The site on this DUF411 domain-containing protein from Zooshikella poses a problem of mixed chemistry. It is built mostly from loops, in which methionine, proline and aromatic side chains lie among charged groups, and a binder has to fit both kinds of surface. All structures and binding effects described here are computed, not measured.

Target sequence: MFTLKLFRFFAYCIFFLPFISGFAVAETESNRPQSPQVSAGQTQASNNGLQLTVYKNPSCGCCKKWMTHLNEQGIKTQAEHLDDLLAIKTQYNIPSTHRSCHTAVLTSPKNNKTYAFEGHIPAKFIKQFLENPPTHATGLAVPAMPVGSPGMEYGNEFLPYEVFLIKEDGSTTTYAQVQTLEDQY

Starting minibinder, 67 residues: MSEEKIYGIMEGFGKDKDSIVKIVKNPKDSEDEFELAKEILKENKDYKLYMIAYLDDEGYYFIFIKN

The two are predicted to dock like this:
Amino acid sequence: MFTLKLFRFFAYCIFFLPFISGFAVAETESNRPQSPQVSAGQTQASNNGLQLTVYKNPSCGCCKKWMTHLNEQGIKTQAEHLDDLLAIKTQYNIPSTHRSCHTAVLTSPKNNKTYAFEGHIPAKFIKQFLENPPTHATGLAVPAMPVGSPGMEYGNEFLPYEVFLIKEDGSTTTYAQVQTLEDQY
Amino acid sequence: MSEEKIYGIMEGFGKDKDSIVKIVKNPKDSEDEFELAKEILKENKDYKLYMIAYLDDEGYYFIFIKN
Repeated sequence: MFTLKLFRFFAYCIFFLPFISGFAVAETESNRPQSPQVSAGQTQASNNGLQLTVYKNPSCGCCKKWMTHLNEQGIKTQAEHLDDLLAIKTQYNIPSTHRSCHTAVLTSPKNNKTYAFEGHIPAKFIKQFLENPPTHATGLAVPAMPVGSPGMEYGNEFLPYEVFLIKEDGSTTTYAQVQTLEDQY
Repeated sequence: MSEEKIYGIMEGFGKDKDSIVKIVKNPKDSEDEFELAKEILKENKDYKLYMIAYLDDEGYYFIFIKN
């Protein structure tokens, strides 16, 4: 396919081999110890300035449905597929009692702080939080996957749940109570 | 173990562990999280799907209570 590469470049390329092979590829990536978390947490402000990186298992269907809910409500989402989410939940200090099937993160353009959104949080609460983040807050959580939460629709079934505020010290407080399907919109 | 963590989650939702009639681990490769639950409910008309719990390093579990 590269006859030019194979014949003429082999004659010349072999002679430059000590320079090219030792330098270009591996050292550039190795010498750039930019944490993947930094790139994953840095989302572009697009359309509405809100874009979440959503860490999920590749086959999580309720996670995809939640992302659809957010996109329909004007929050852009991008999936990052991981088989094991424990490291991400630990990195963003998600309390073990408040964990769910996905962890979403966003760096706010308003204050350059990174916030975590754990679980099936209705979009309206994410928007409300980002407009006026409470002091010392690091994000929001909905523990588990309550039936009837966004992405967890199952007929007309609904389990009342709370949206929790996560604080810098690892404590949580109630941010909102969701008692009906209509409270999510 | 796994059951004790599930019981703790249920208590956060105000439900007693003694109301559980079945706990089923959801297969990891399921594209529809409710597909297995629908099958179980077809064969157990007195069951209700209460919630889906998430456990770190294990995945998620269906929790059924009496209808």

Each mutant is made from the template, the best design up to that point, and is compared with it. Mutations always refer to the binder.

Leu49Glu changes a residue in the binder's second strand that rests against target Val147. Of the two, template and mutant, the template is predicted to be the far better binder. The mutant cannot be placed reliably on the target, so its contacts are unknown. A carboxylate is costly to remove from water and is probably ill suited to this nonpolar spot.

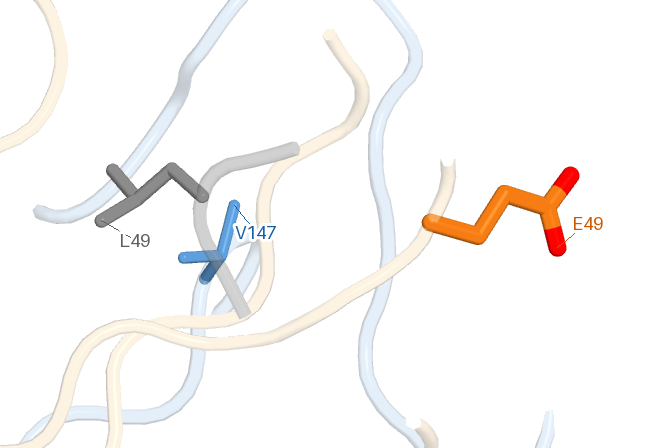
Leu49Glu, overlaid on the template's pose beside target Val147, with the old side chain gray, the new one orange and target residues blue. In every panel, a dashed line is a polar contact in that particular model; some don't hold up in repeat predictions, and the text doesn't count them.

Leu49Met alters the same neighbor of target Val147. It leaves predicted affinity about unchanged, and the template stays. Methionine keeps the Val147 contact, suggesting that another hydrophobic side chain of similar size can do the job.

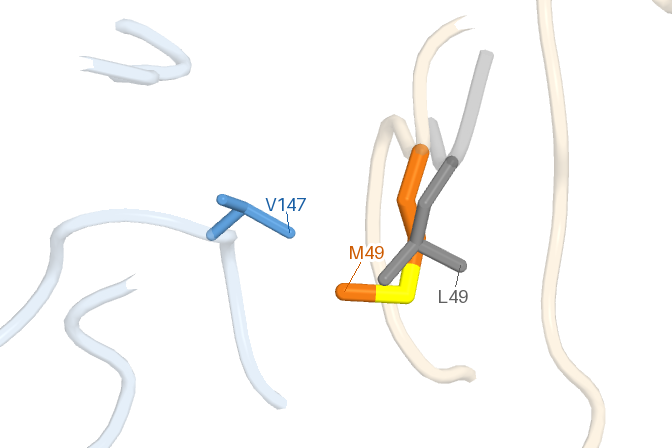
Leu49Met beside target Val147.

Phe34Trp enlarges a ring in the second helix that lies against target Met152 and Tyr154. The modelled hold on the target is looser. Tryptophan touches both residues, but binder Glu33 loses its hydrogen bonds to the backbone of target Gly61 and Cys62. The extra bulk may displace that adjoining loop of the binder.

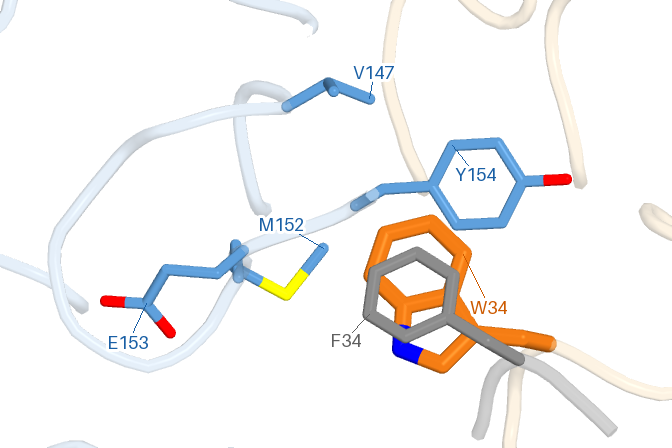
Phe34Trp with target Val147, Met152, Glu153 and Tyr154.

Gly12Leu adds a side chain in the first helix, where glycine makes no lasting contact with the target. The mutant is predicted to bind far better and becomes the template. Leu12 reaches target Thr97, His98, Pro143 and Phe164. It probably buries a largely nonpolar patch that glycine leaves uncovered, and leucine is also better suited to a helix.

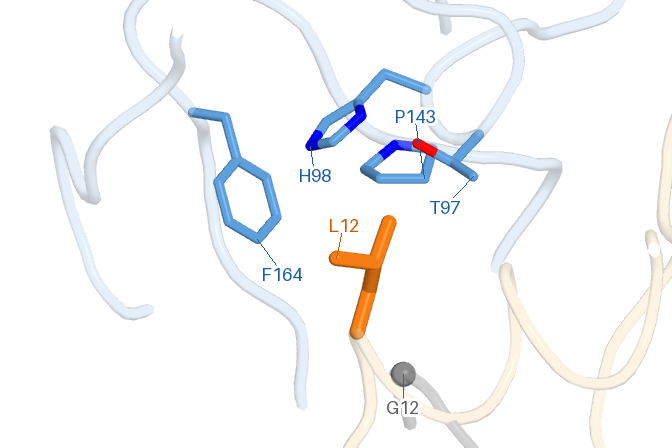
Gly12Leu with target Thr97, His98, Pro143 and Phe164.

Tyr50Ala removes a second-strand ring that leans on target Leu159. The mutation raises predicted affinity and joins Leu12 in the template. Ala50 forms a backbone-to-backbone hydrogen bond with target Val147, so a smaller side chain may let the strand settle closer. Elsewhere, binder Met51 and Tyr54 lose contact with target Leu159 and Met145, respectively, and binder Asp57 no longer sits near the like charge of target Asp84.

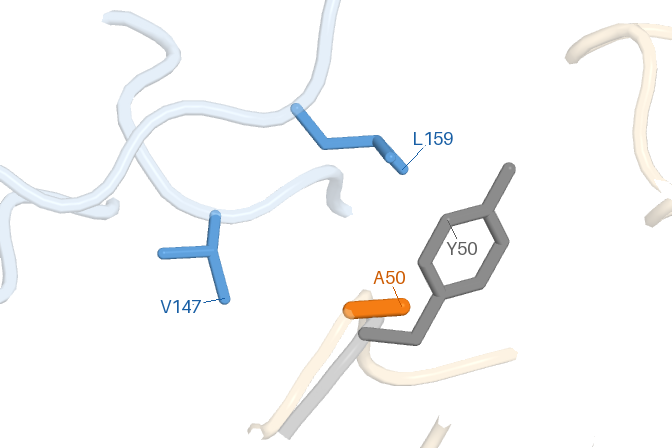
Tyr50Ala with target Val147 and Leu159.

Glu43Lys reverses a charge in the second helix, at a position with no regular target partner. The computed hold is neither tighter nor looser, and the template is kept. Lysine finds no partner either, which probably explains the indifference. Binder Asp57 returns to the vicinity of target Asp84 without evident cost.

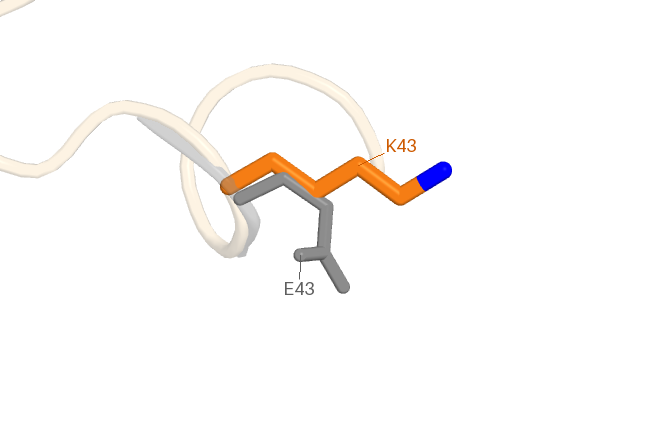
Glu43Lys, with no target residue near enough to draw.

Leu49Ser puts a small hydroxyl side chain where leucine meets target Val147. Between this mutant and the template, the prediction favors the template by a wide margin. No dependable bound structure emerges. Serine is uncharged, so the loss of hydrophobic bulk appears to be damaging in itself.

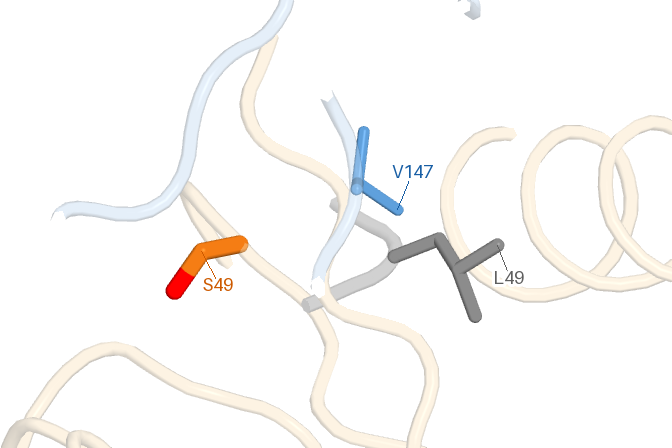
Leu49Ser, overlaid on the template's pose beside target Val147.

Asp56Glu lengthens a loop residue that touches target Leu86 and forms a salt bridge with target Arg99. Predicted affinity stays about level, and the mutation is not kept. Glutamate preserves the salt bridge and the Leu86 contact but brings its charge near target Asp84. The added length seems to offer no net benefit.

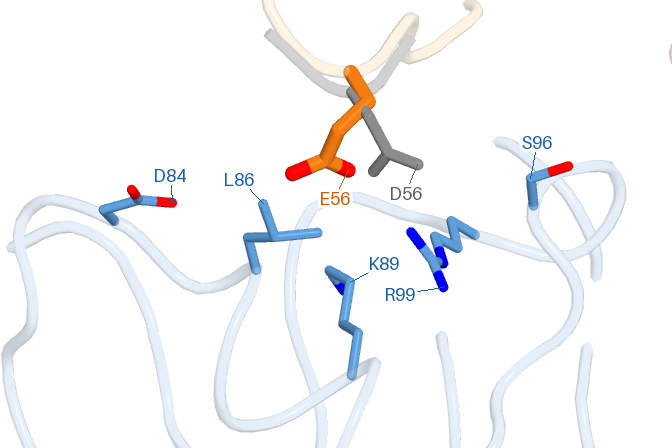
Asp56Glu with target Asp84, Leu86, Lys89, Ser96 and Arg99.

Asp29Pro stiffens a binder loop at a residue that does not normally reach the target. Its modelled grip is much like the template's, and the template stands. Pro29 meets target Asn57 and Ser59, while binder Ser30 and Glu31 form backbone hydrogen bonds with target Gly61 and Ser59, respectively. Binder Met51 also regains target Leu159. The contacts do not explain why these additions bring no gain.

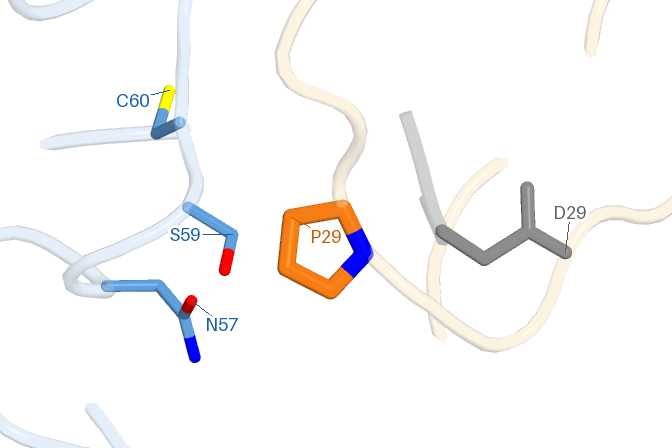
Asp29Pro with target Asn57, Ser59 and Cys60, the template overlaid on the mutant's pose.

Leu49Lys introduces a long, positively charged side chain in place of the leucine at target Val147. Of the pair, the template is expected to bind far better. The mutant's position on the target is uncertain. Taken with glutamate, serine and methionine, this suggests that position 49 needs a hydrophobic side chain, whether for the interface or for the binder's own fold.

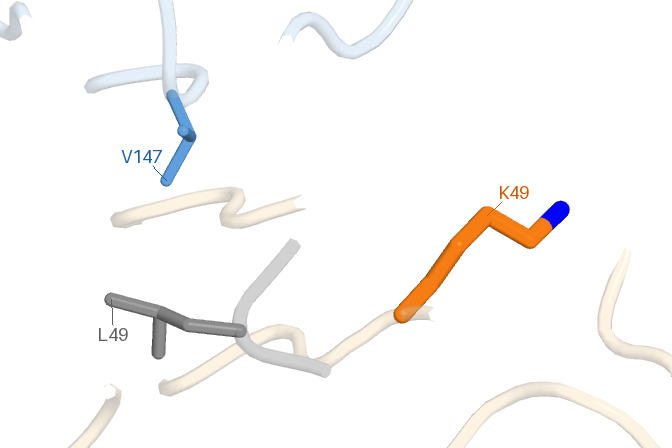
Leu49Lys, overlaid on the template's pose beside target Val147.

Phe34Val shrinks a residue that, in the current template, contacts target Met152, Glu153 and Tyr154. The mutation has little effect on predicted affinity and is not carried forward. Valine still reaches Met152 and Tyr154. Binder Leu49 shifts from target Val147 to Tyr154, binder Glu31 touches target Ser59, and binder Asp32 forms a salt bridge with target Lys65. These adjustments may offset the missing ring, and position 34 seems to accept less bulk more readily than more.

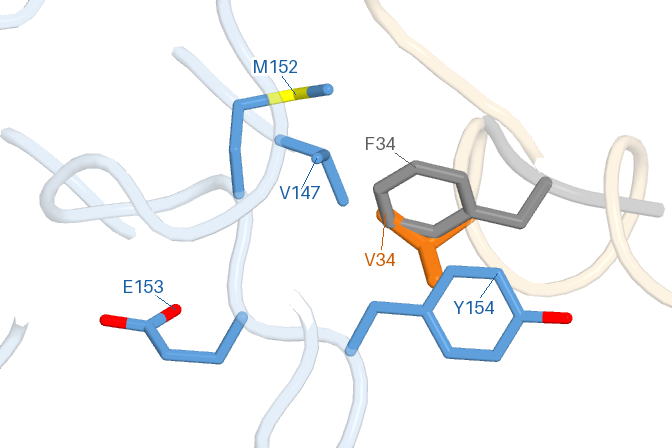
Phe34Val with target Val147, Met152, Glu153 and Tyr154.

Lys38Ala shortens a second-helix side chain that lies along target Tyr154. The computed hold is essentially the same, leaving the template in place. Alanine only grazes the ring, so the lysine contact probably contributes little.

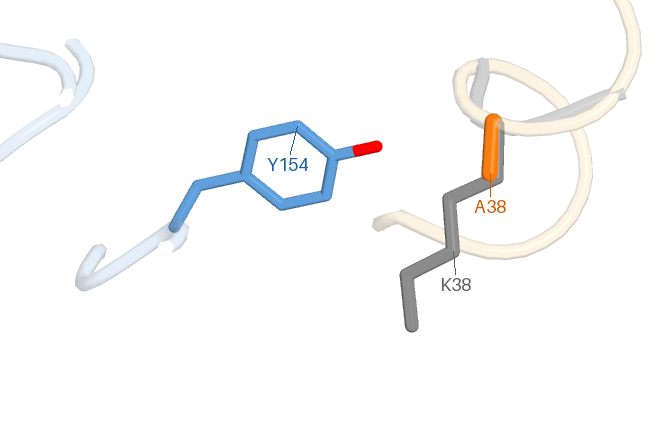
Lys38Ala beside target Tyr154.

Ala50Val adds a branched side chain to the residue whose backbone pairs with target Val147. Neither design is predicted to be the better binder, and alanine is retained. Valine keeps the hydrogen bond and touches target Leu159, as does binder Met51, while binder Lys48 forms a salt bridge with target Glu157. Alanine and valine both permit the backbone bond that is absent with tyrosine, which suggests that it matters more than contact with Leu159.

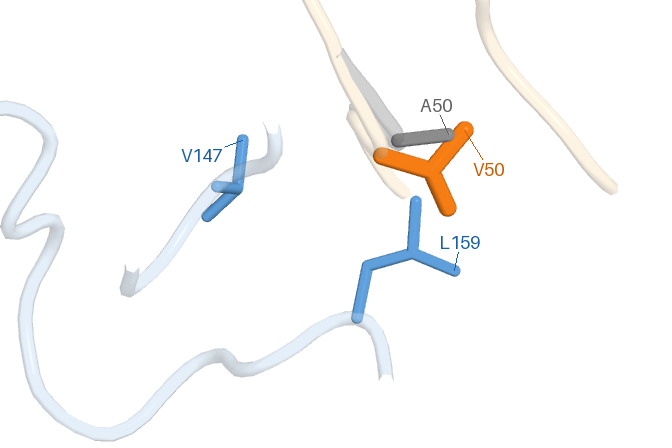
Ala50Val with target Val147 and Leu159.

Asp56Tyr replaces the acid that contacts target Leu86 and pairs with target Arg99. Predicted affinity holds about steady, and the template is unchanged. Tyrosine gives up the salt bridge but lies against target Asp84 and Leu86 and hydrogen-bonds to Asp84, while binder Tyr54 loses target Lys89. One set of interactions appears to substitute for the other.

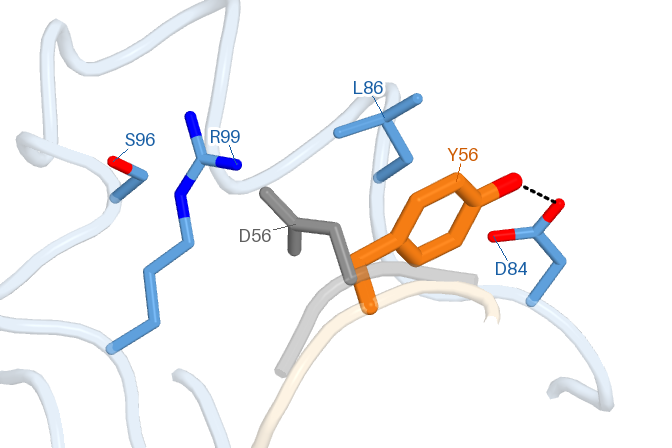
Asp56Tyr with target Asp84, Leu86, Ser96 and Arg99.

Phe13Val trims a first-helix ring that sits among target Pro143, Pro146, Leu159 and Tyr161. The modelled hold weakens. Valine reaches only Pro143, and binder Ile9 loses target Thr97. Binder Lys15 now touches target Leu159, and binder Asp57 again nears target Asp84. Valine is probably too short to span this hydrophobic surface, and it favors a helix less.

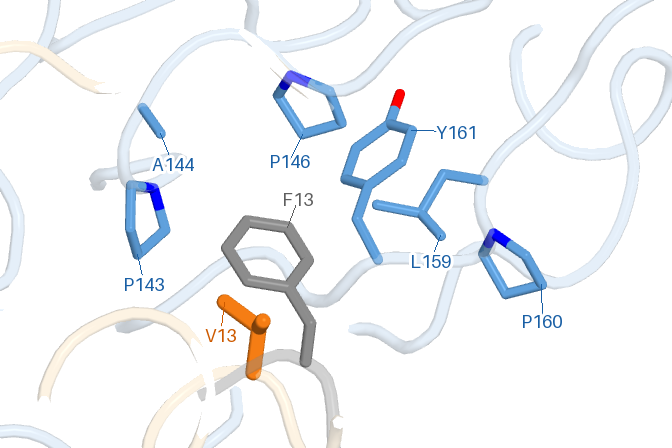
Phe13Val with target Pro143, Ala144, Pro146, Leu159, Pro160 and Tyr161.

Ile9Thr makes a first-helix residue smaller and more polar where it touches target Thr97. Of the two, the template is by far the better predicted binder. Threonine keeps no persistent target contact, although binder Met51 regains target Leu159. The lost contact seems small for so large an effect, and isoleucine may also help to position the helix that carries Leu12 and Phe13.

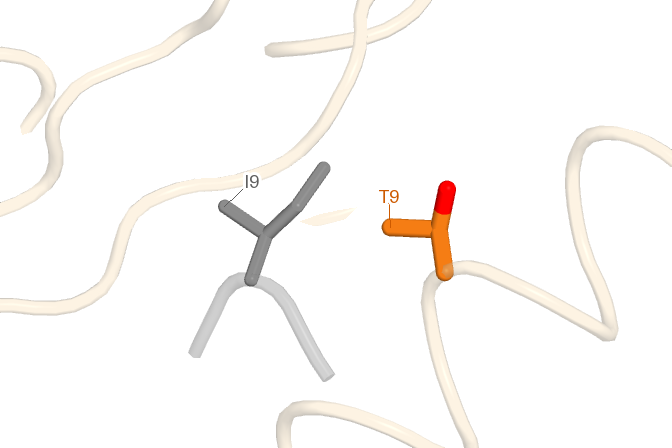
Ile9Thr, with the template overlaid on the mutant's pose and no target residue near enough to draw.

The best design overall is Gly12Leu+Tyr50Ala. It is predicted to bind far better than the starting minibinder, and its interface is modelled with confidence.

Final sequence: MSEEKIYGIMELFGKDKDSIVKIVKNPKDSEDEFELAKEILKENKDYKLAMIAYLDDEGYYFIFIKN

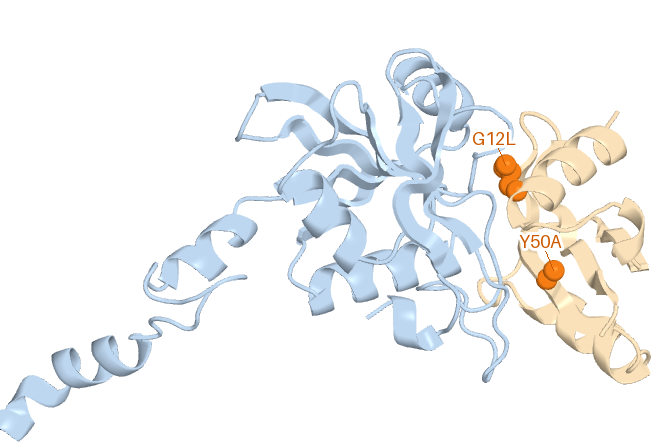
The whole final complex, with the target pale blue, the binder pale orange and the side chains changed by Gly12Leu+Tyr50Ala as orange spheres.

For this target, the predictions favor a substantial hydrophobic face on the binder's first helix: isoleucine at 9 against target Thr97, leucine at 12 against Thr97, His98, Pro143 and Phe164, and phenylalanine at 13 across Pro143, Pro146, Leu159 and Tyr161. In the second strand they favor leucine or methionine at 49, and alanine or valine at 50, where the backbone bonds to target Val147. Binder Ile52 extends this backbone pairing to target Met145, and binder Glu33, Leu41, Tyr54 and Tyr60 also line the interface, but none of these is tested by mutation.

Position 34 accepts phenylalanine or valine against target Met152 and Tyr154, position 56 accepts either acid or tyrosine, and the substitutions tried at 29, 38 and 43 make little difference. The predictions argue against polar or charged residues at 49, threonine at 9, reduced side chains at 12 and 13, tyrosine at 50 and tryptophan at 34.